# Minibinder mutations at the surface of a ribbon-helix-helix protein

The target is a predicted DNA-binding protein from Rhodobacterales that contains a ribbon-helix-helix (RHH) domain. The sequence used here may be only one domain of it.

Target sequence: MTDARPRKRSLTLHGHRTSVSLEEAFWTAFVDMARAKGLSINALAAQIDRDRGVSAGLASAIRVAVLRDLQQMADDPRRDDGDRSGR

The binding site is mostly helical. Target residues A25, F26, V64, L67 and L70 supply a hydrophobic surface, while target D32, R63, Q71 and D75 offer polar partners. The binder is a 64-residue minibinder with three helices.

Starting sequence: SPLRPYDRRKMLDFLAKVKRAVREGKSRDEVKAIVRKFQREGYIDESDVDLITDALIELYLEMQ

Modelled complex:
């Protein structure tokens, strides 16, 4: 019983509760992204929701955002956890 | 980062394979096959395979 199975996660967007099914690894990476950007998970989700347009589901958009962020971190092997001011 | 090292490695390996395939000019079907393998490992829902495939192709074409 590992972290590979998606689980329902609650979010609040613009005053509405919504839920997304995300695997533990994706959820954890999403929470990490929010912290690195100084945002709550709801604020990051709202940003992703605004940016995705109407053709993709929110969970899918979050997965893409996580993968994009992981790729950016892989391209900078000396990356500390997202804090530019802490150089 | 609290992302577990095993999951980070799996995700990074997946991304490296997709990036390589796009940079080598592989077809969409070939890229989709890589995404389907990641989906079968439980990381992506089957209904999202096409969307993730297209999003990653677009990402890696932009990054060239």
């Amino acid at each position: 019983m590992t972290d590979a199975r998606p689980r329902k996660r609650s979010l609040t967007l613009h005053g509405h509760r919504t839920s997304v099914s995300l695997e533990e690894a994706f959820w954890t990476a999403f929470v990490d992204m929010a912290r690195a950007k100084g945002l709550s998970i709801n604020a990051l989700a709202a940003q992703i929701d605004r940016d995705r347009g109407v053709s993709a589901g929110l969970a899918s958009a979050i997965r893409v955002a996580v993968l994009r962020d992981l790729q950016q971190m892989a391209d900078d092997p000396r990356r500390d956890d997202g804090d530019r001011s802490g150089r | 980062s609290p992302l577990r090292p095993y999951d980070r490695r799996k995700m990074l390996d997946f991304l490296a394979k997709v990036k390589r395939a796009v940079r080598e000019g592989k077809s969409r079907d070939e890229v989709k096959a890589i995404v389907r393998k990641f989906q079968r490992e439980g990381y992506i829902d089957e209904s999202d395979v096409d969307l993730i495939t297209d999003a990653l192709i677009e990402l890696y074409l932009e990054m060239q």

All structures here are computed rather than measured, and every effect on binding is a judgment drawn from a prediction of the interface. Each candidate is made from the working design, the best so far, and compared with it. Residues belong to the binder unless marked as the target's.

## Where helices 1 and 3 meet the target

K19R/A55L is inferior by the score and is dropped. In helix 1, arginine keeps the salt bridge that K19 makes with target D75 and also rests against target Q71. In helix 3, leucine touches target V64, as alanine does. Elsewhere, D45 gains contacts with target A4 and R5, but M11 loses target F26. The bulkier leucine may shift the binder, although this pair cannot separate the two mutations.

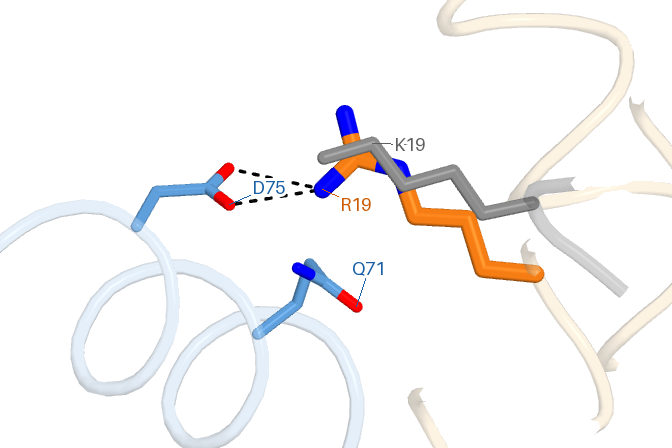
K19R beside target Q71 and D75, with the old side chain in gray, the new one in orange and target residues in blue. Here and below, any dashes link polar atoms that lie close in one sampled model; some don't hold up in repeat predictions, and the text doesn't count them.

L12F/L59K is predicted to impair binding severely. In the working design, L12 lies against target L70 and L59 against target R68. The candidate cannot be placed reliably on the target, so its contacts are unknown. One plausible cause is repulsion between the new lysine and the target arginine.

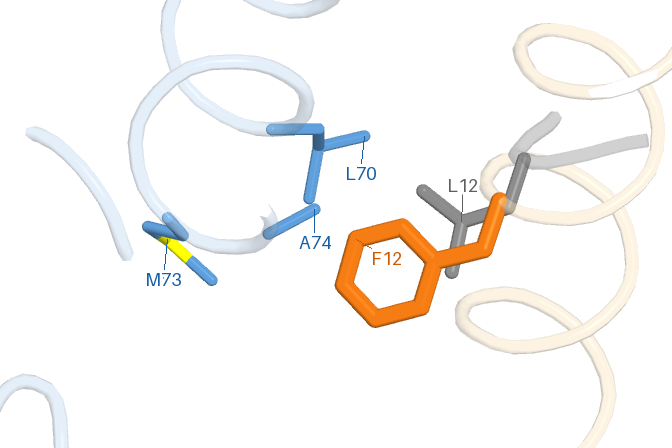
L12F with target L70, M73 and A74.

For L12Y/A55G, the predicted effect is strongly negative. Again no dependable complex emerges to show what replaces the contacts of L12 with target L70 and A55 with target V64. Tyrosine brings a hydroxyl to a hydrophobic patch, while glycine removes a methyl group and tends to loosen helices. Either could contribute.

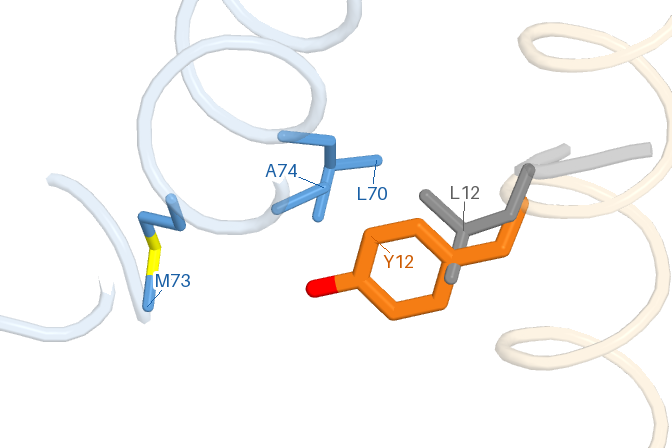
L12Y with target L70, M73 and A74.

With L56R, predicted binding is greatly reduced. L56 sits against target L67, whereas the arginine variant has no trustworthy binding arrangement. A long, charged side chain probably cannot be accommodated where the two leucines meet.

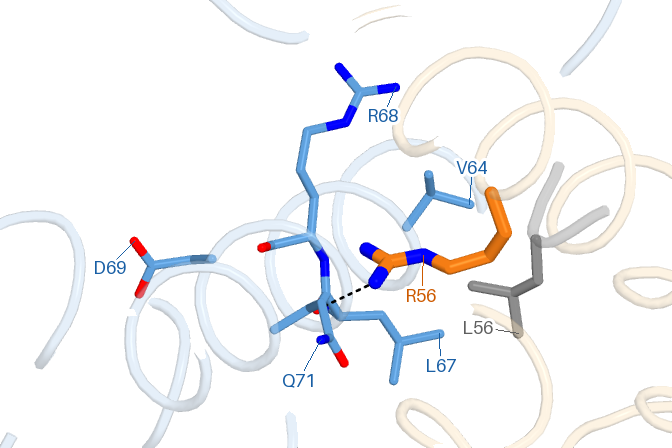
L56R among target V64, L67, R68, D69 and Q71.

## The N-terminal loop and the end of helix 3

P2N is predicted to improve binding and becomes the working design. Proline leans on target T28 and D32; with asparagine, position 2 makes a backbone hydrogen bond to target D32. Proline lacks a backbone NH, so replacing it plausibly supplies a donor for the carboxylate. Helix 3 also adjusts: L51, I52 and L59 gain contacts with target V64, L67 and Q71 respectively, while M63 loses target Q71.

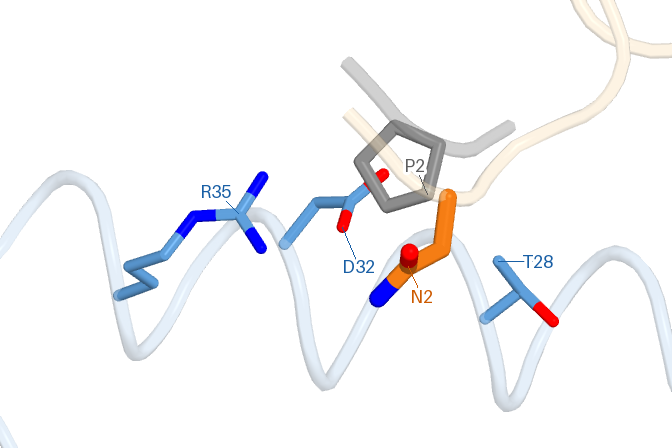
P2N near target T28, D32 and R35.

E62A leaves predicted binding essentially unchanged and is not kept. Neither side chain at this helix 3 position touches the target consistently, which probably explains why the charge matters little.

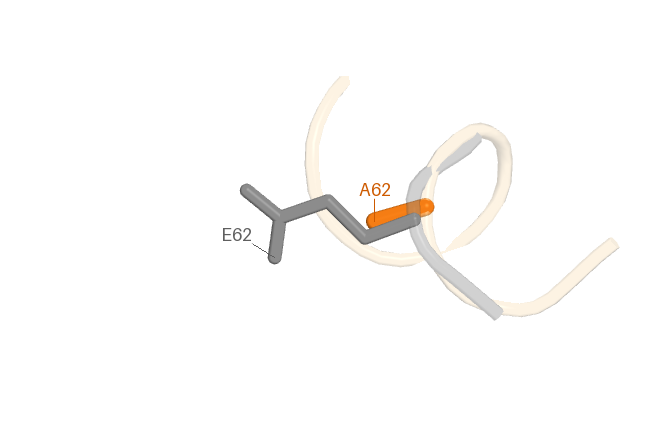
E62A, with no target residue near enough to draw.

L3R is far inferior by the score. Leucine covers target A25 and T28 while its backbone hydrogen-bonds to target D32. Arginine holds no lasting contact, and the bonds from S1 and N2 to target D32 disappear too. The leucine appears to anchor the loop so that its polar groups line up with that aspartate.

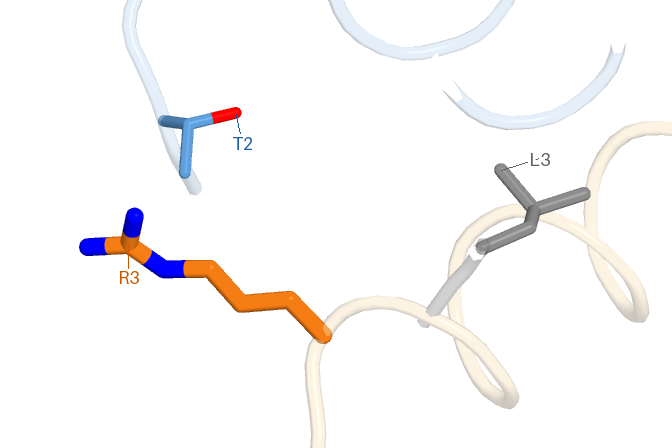
L3R near target T2, with the old binder superimposed on the new pose.

## Helix 1 and the loop before helix 3

K19R/I44K is superior by the score, and both mutations enter the working design. Position 19 retains its salt bridge to target D75. In the loop, I44 touches target F26, but lysine has no regular partner. Meanwhile Y43 moves from target A25 to target P6, M11 gains target A25, and M63 regains target Q71. This candidate alone cannot assign credit to either mutation.

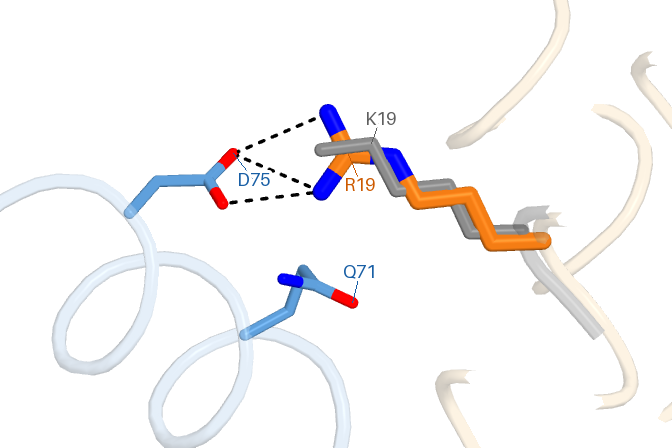
K19R alongside target Q71 and D75.

The predicted effect of S1D/Y43M is about neutral, so the working design stands. S1 hydrogen-bonds to target D32, whereas aspartate only grazes target D32 and R35. Methionine trades the tyrosine's contact with target P6 for a faint one with target E23. New contacts, a hydrogen bond from N2 to target D32 and packing of D48 against target S60, may compensate.

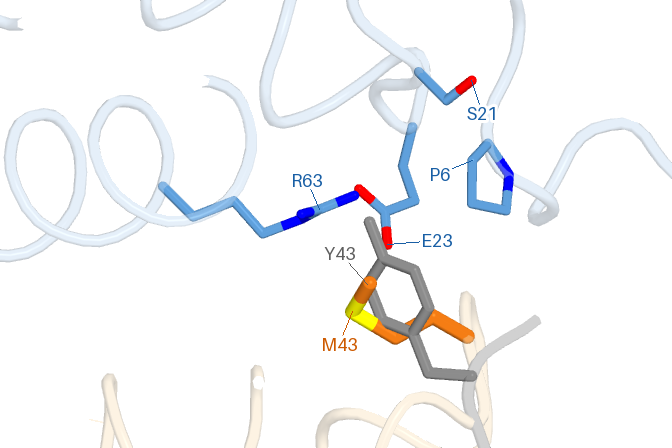
Y43M with target P6, S21, E23 and R63.

Y43Q makes little difference to predicted binding and is set aside. Glutamine merely brushes target P6, E23 and R63, suggesting that the aromatic ring's firmer contact with target P6 is dispensable.

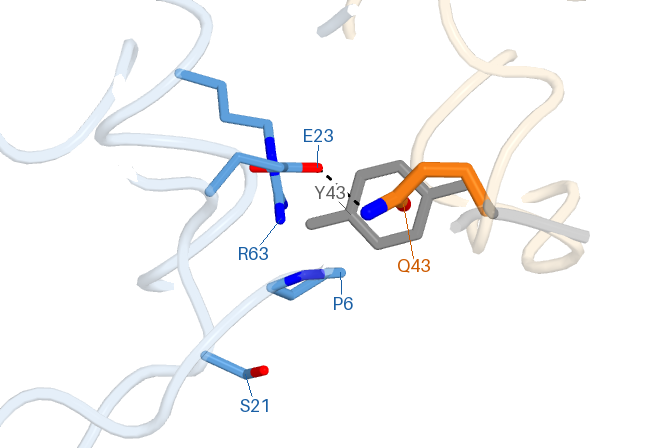
Y43Q with target P6, S21, E23 and R63.

With the reversion R19K, predicted binding is about unchanged, and arginine stays. The salt bridge to target D75 gives way to marginal contact with target Q71 and D75, so the bridge seems to add little. Because this candidate retains I44K, that mutation is the likelier source of the gain from K19R/I44K, though the contacts do not show why.

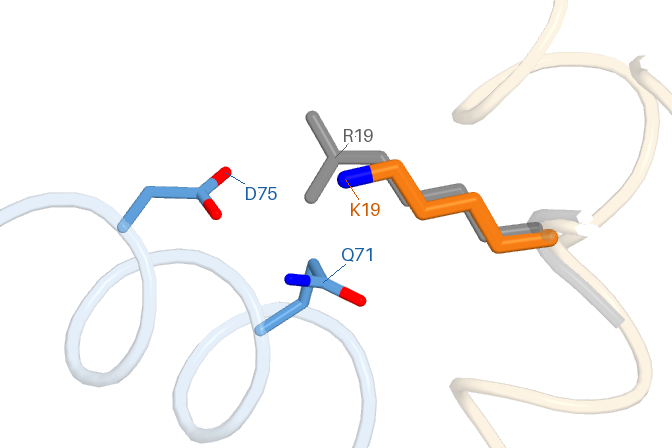
R19K beside target Q71 and D75.

L15V is predicted to impair binding sharply. Both side chains touch target L67 and Q71, so their partners alone do not explain the loss. Valine is shorter, branches close to the backbone and suits helices less well, so it may alter how helix 1 seats. Consistent with a shift, L3, M11 and L12 pick up target L70, L67 and A74 respectively, and Y43 leaves target P6.

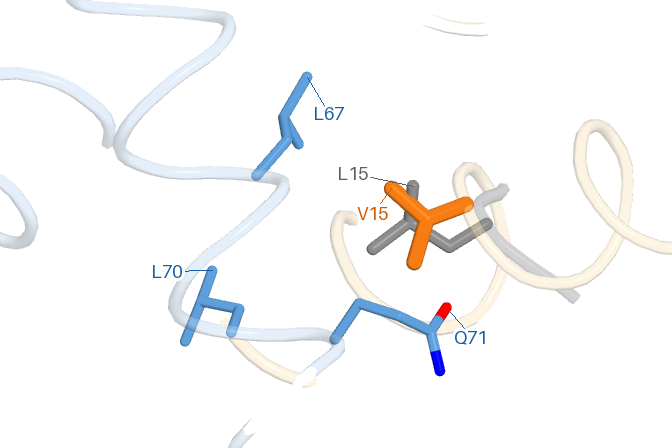
L15V against target L67, L70 and Q71.

## Helix 3 and its neighbors

L12F/D48S is roughly level by the score and is not adopted. Phenylalanine keeps the leucine's contact with target L70 and extends to target A74. D48 hydrogen-bonds to target S60 and forms a salt bridge with target R63; serine hydrogen-bonds to both, and D45 takes over the bridge. Tolerance of phenylalanine here points to L59K as the likelier problem in L12F/L59K, although the backgrounds differ.

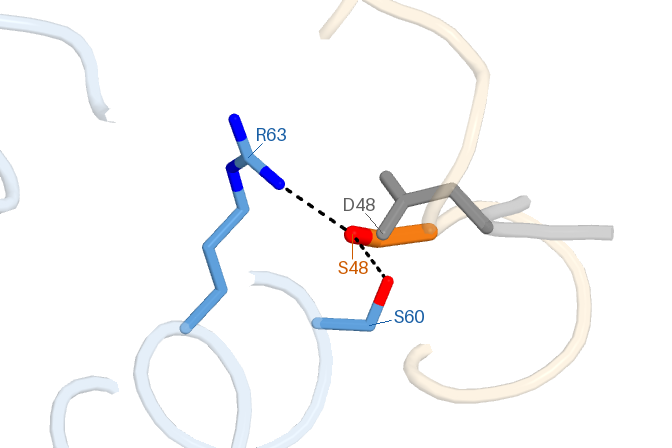
D48S facing target S60 and R63.

Y43L has no appreciable predicted effect, and tyrosine remains. Leucine settles against target R63 instead of target P6, and D48 loses its salt bridge to that arginine. This particular charge pair therefore appears optional.

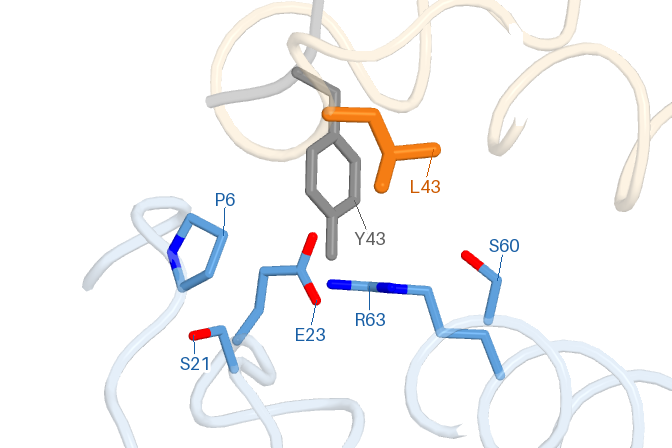
Y43L with target P6, S21, E23, S60 and R63.

Predicted binding is much the same with Y60F, which is not carried forward. Removing the hydroxyl removes a hydrogen bond to target Q71, but the ring still lies against that residue. The bond may be worth little in competition with water, or new contacts from M11 and F38 to target M1 may offset it.

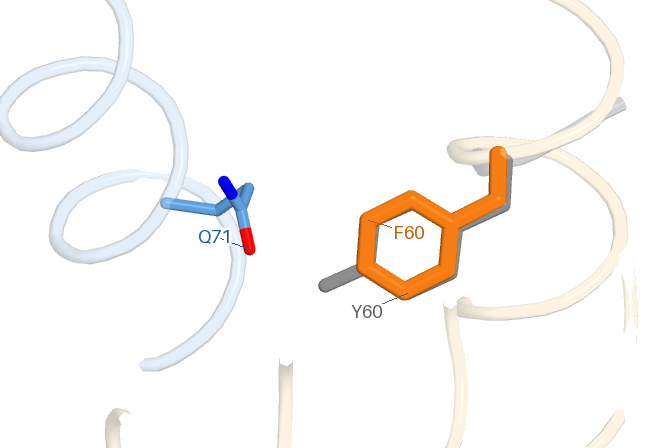
Y60F next to target Q71.

E46A is comparable by the score and is left out. Neither glutamate nor alanine engages the target steadily, so the position probably contributes little to the interface.

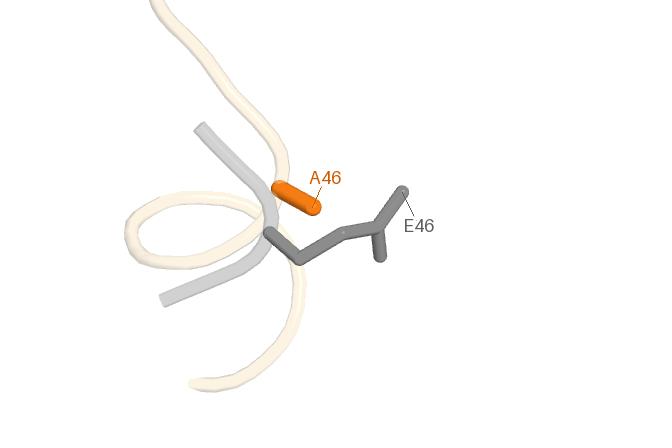
E46A, with no target residue within drawing range.

A55V leaves predicted binding about where it is, and alanine is retained. Valine keeps the contact with target V64 and adds target R68, while L59 loses target R68 and L51 loses target A56. The extra bulk seems to redistribute the packing without improving it.

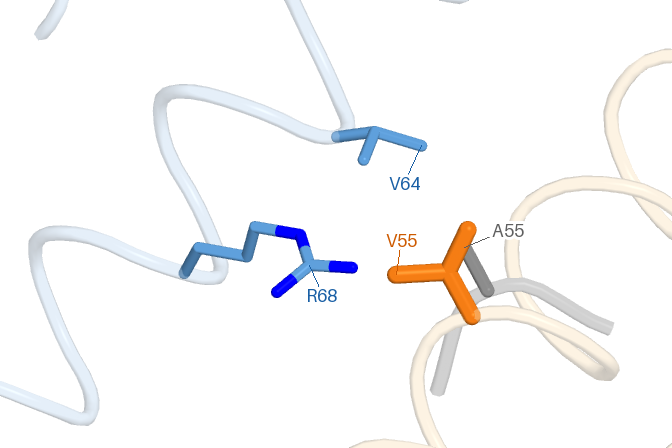
A55V beside target V64 and R68.

## The whole interface

The best design overall carries P2N/K19R/I44K. It is far superior to the starting design by the score, and its interface is predicted with confidence.

Final sequence: SNLRPYDRRKMLDFLAKVRRAVREGKSRDEVKAIVRKFQREGYKDESDVDLITDALIELYLEMQ

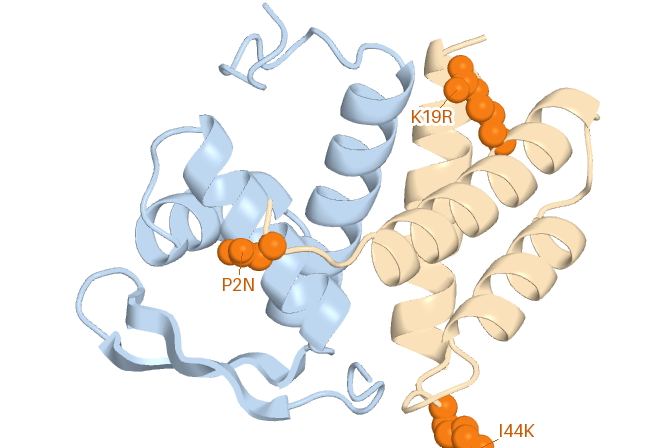
The final complex, with the target in pale blue, the binder in pale orange and the side chains changed by P2N/K19R/I44K as orange spheres.

The predictions favor a binder that covers the target's hydrophobic surface with well-fitted nonpolar side chains. Single mutations make the clearest case for leucine at position 3, against target A25 and T28, and at position 15, against target L67 and Q71. Leucine is also strongly preferred over arginine at 56, although its starting contact with target L67 is not a steady feature of the final model. M11, F14 and F38 add to the packing but are untested.

Around this core, the predictions favor an N-terminal loop that offers backbone hydrogen bonds to target D32, with asparagine rather than proline at 2. Lysine at 44 is supported by indirect comparison. Other positions allow some freedom: leucine or phenylalanine at 12, lysine or arginine at 19, varied side chains at 43, aspartate or serine at 48, alanine or valine at 55, and tyrosine or phenylalanine at 60.

The changes most clearly disfavored are arginine at 3 or 56 and valine at 15. Lysine at 59, tyrosine at 12, and glycine or leucine at 55 also warrant caution, though each is seen only alongside another mutation.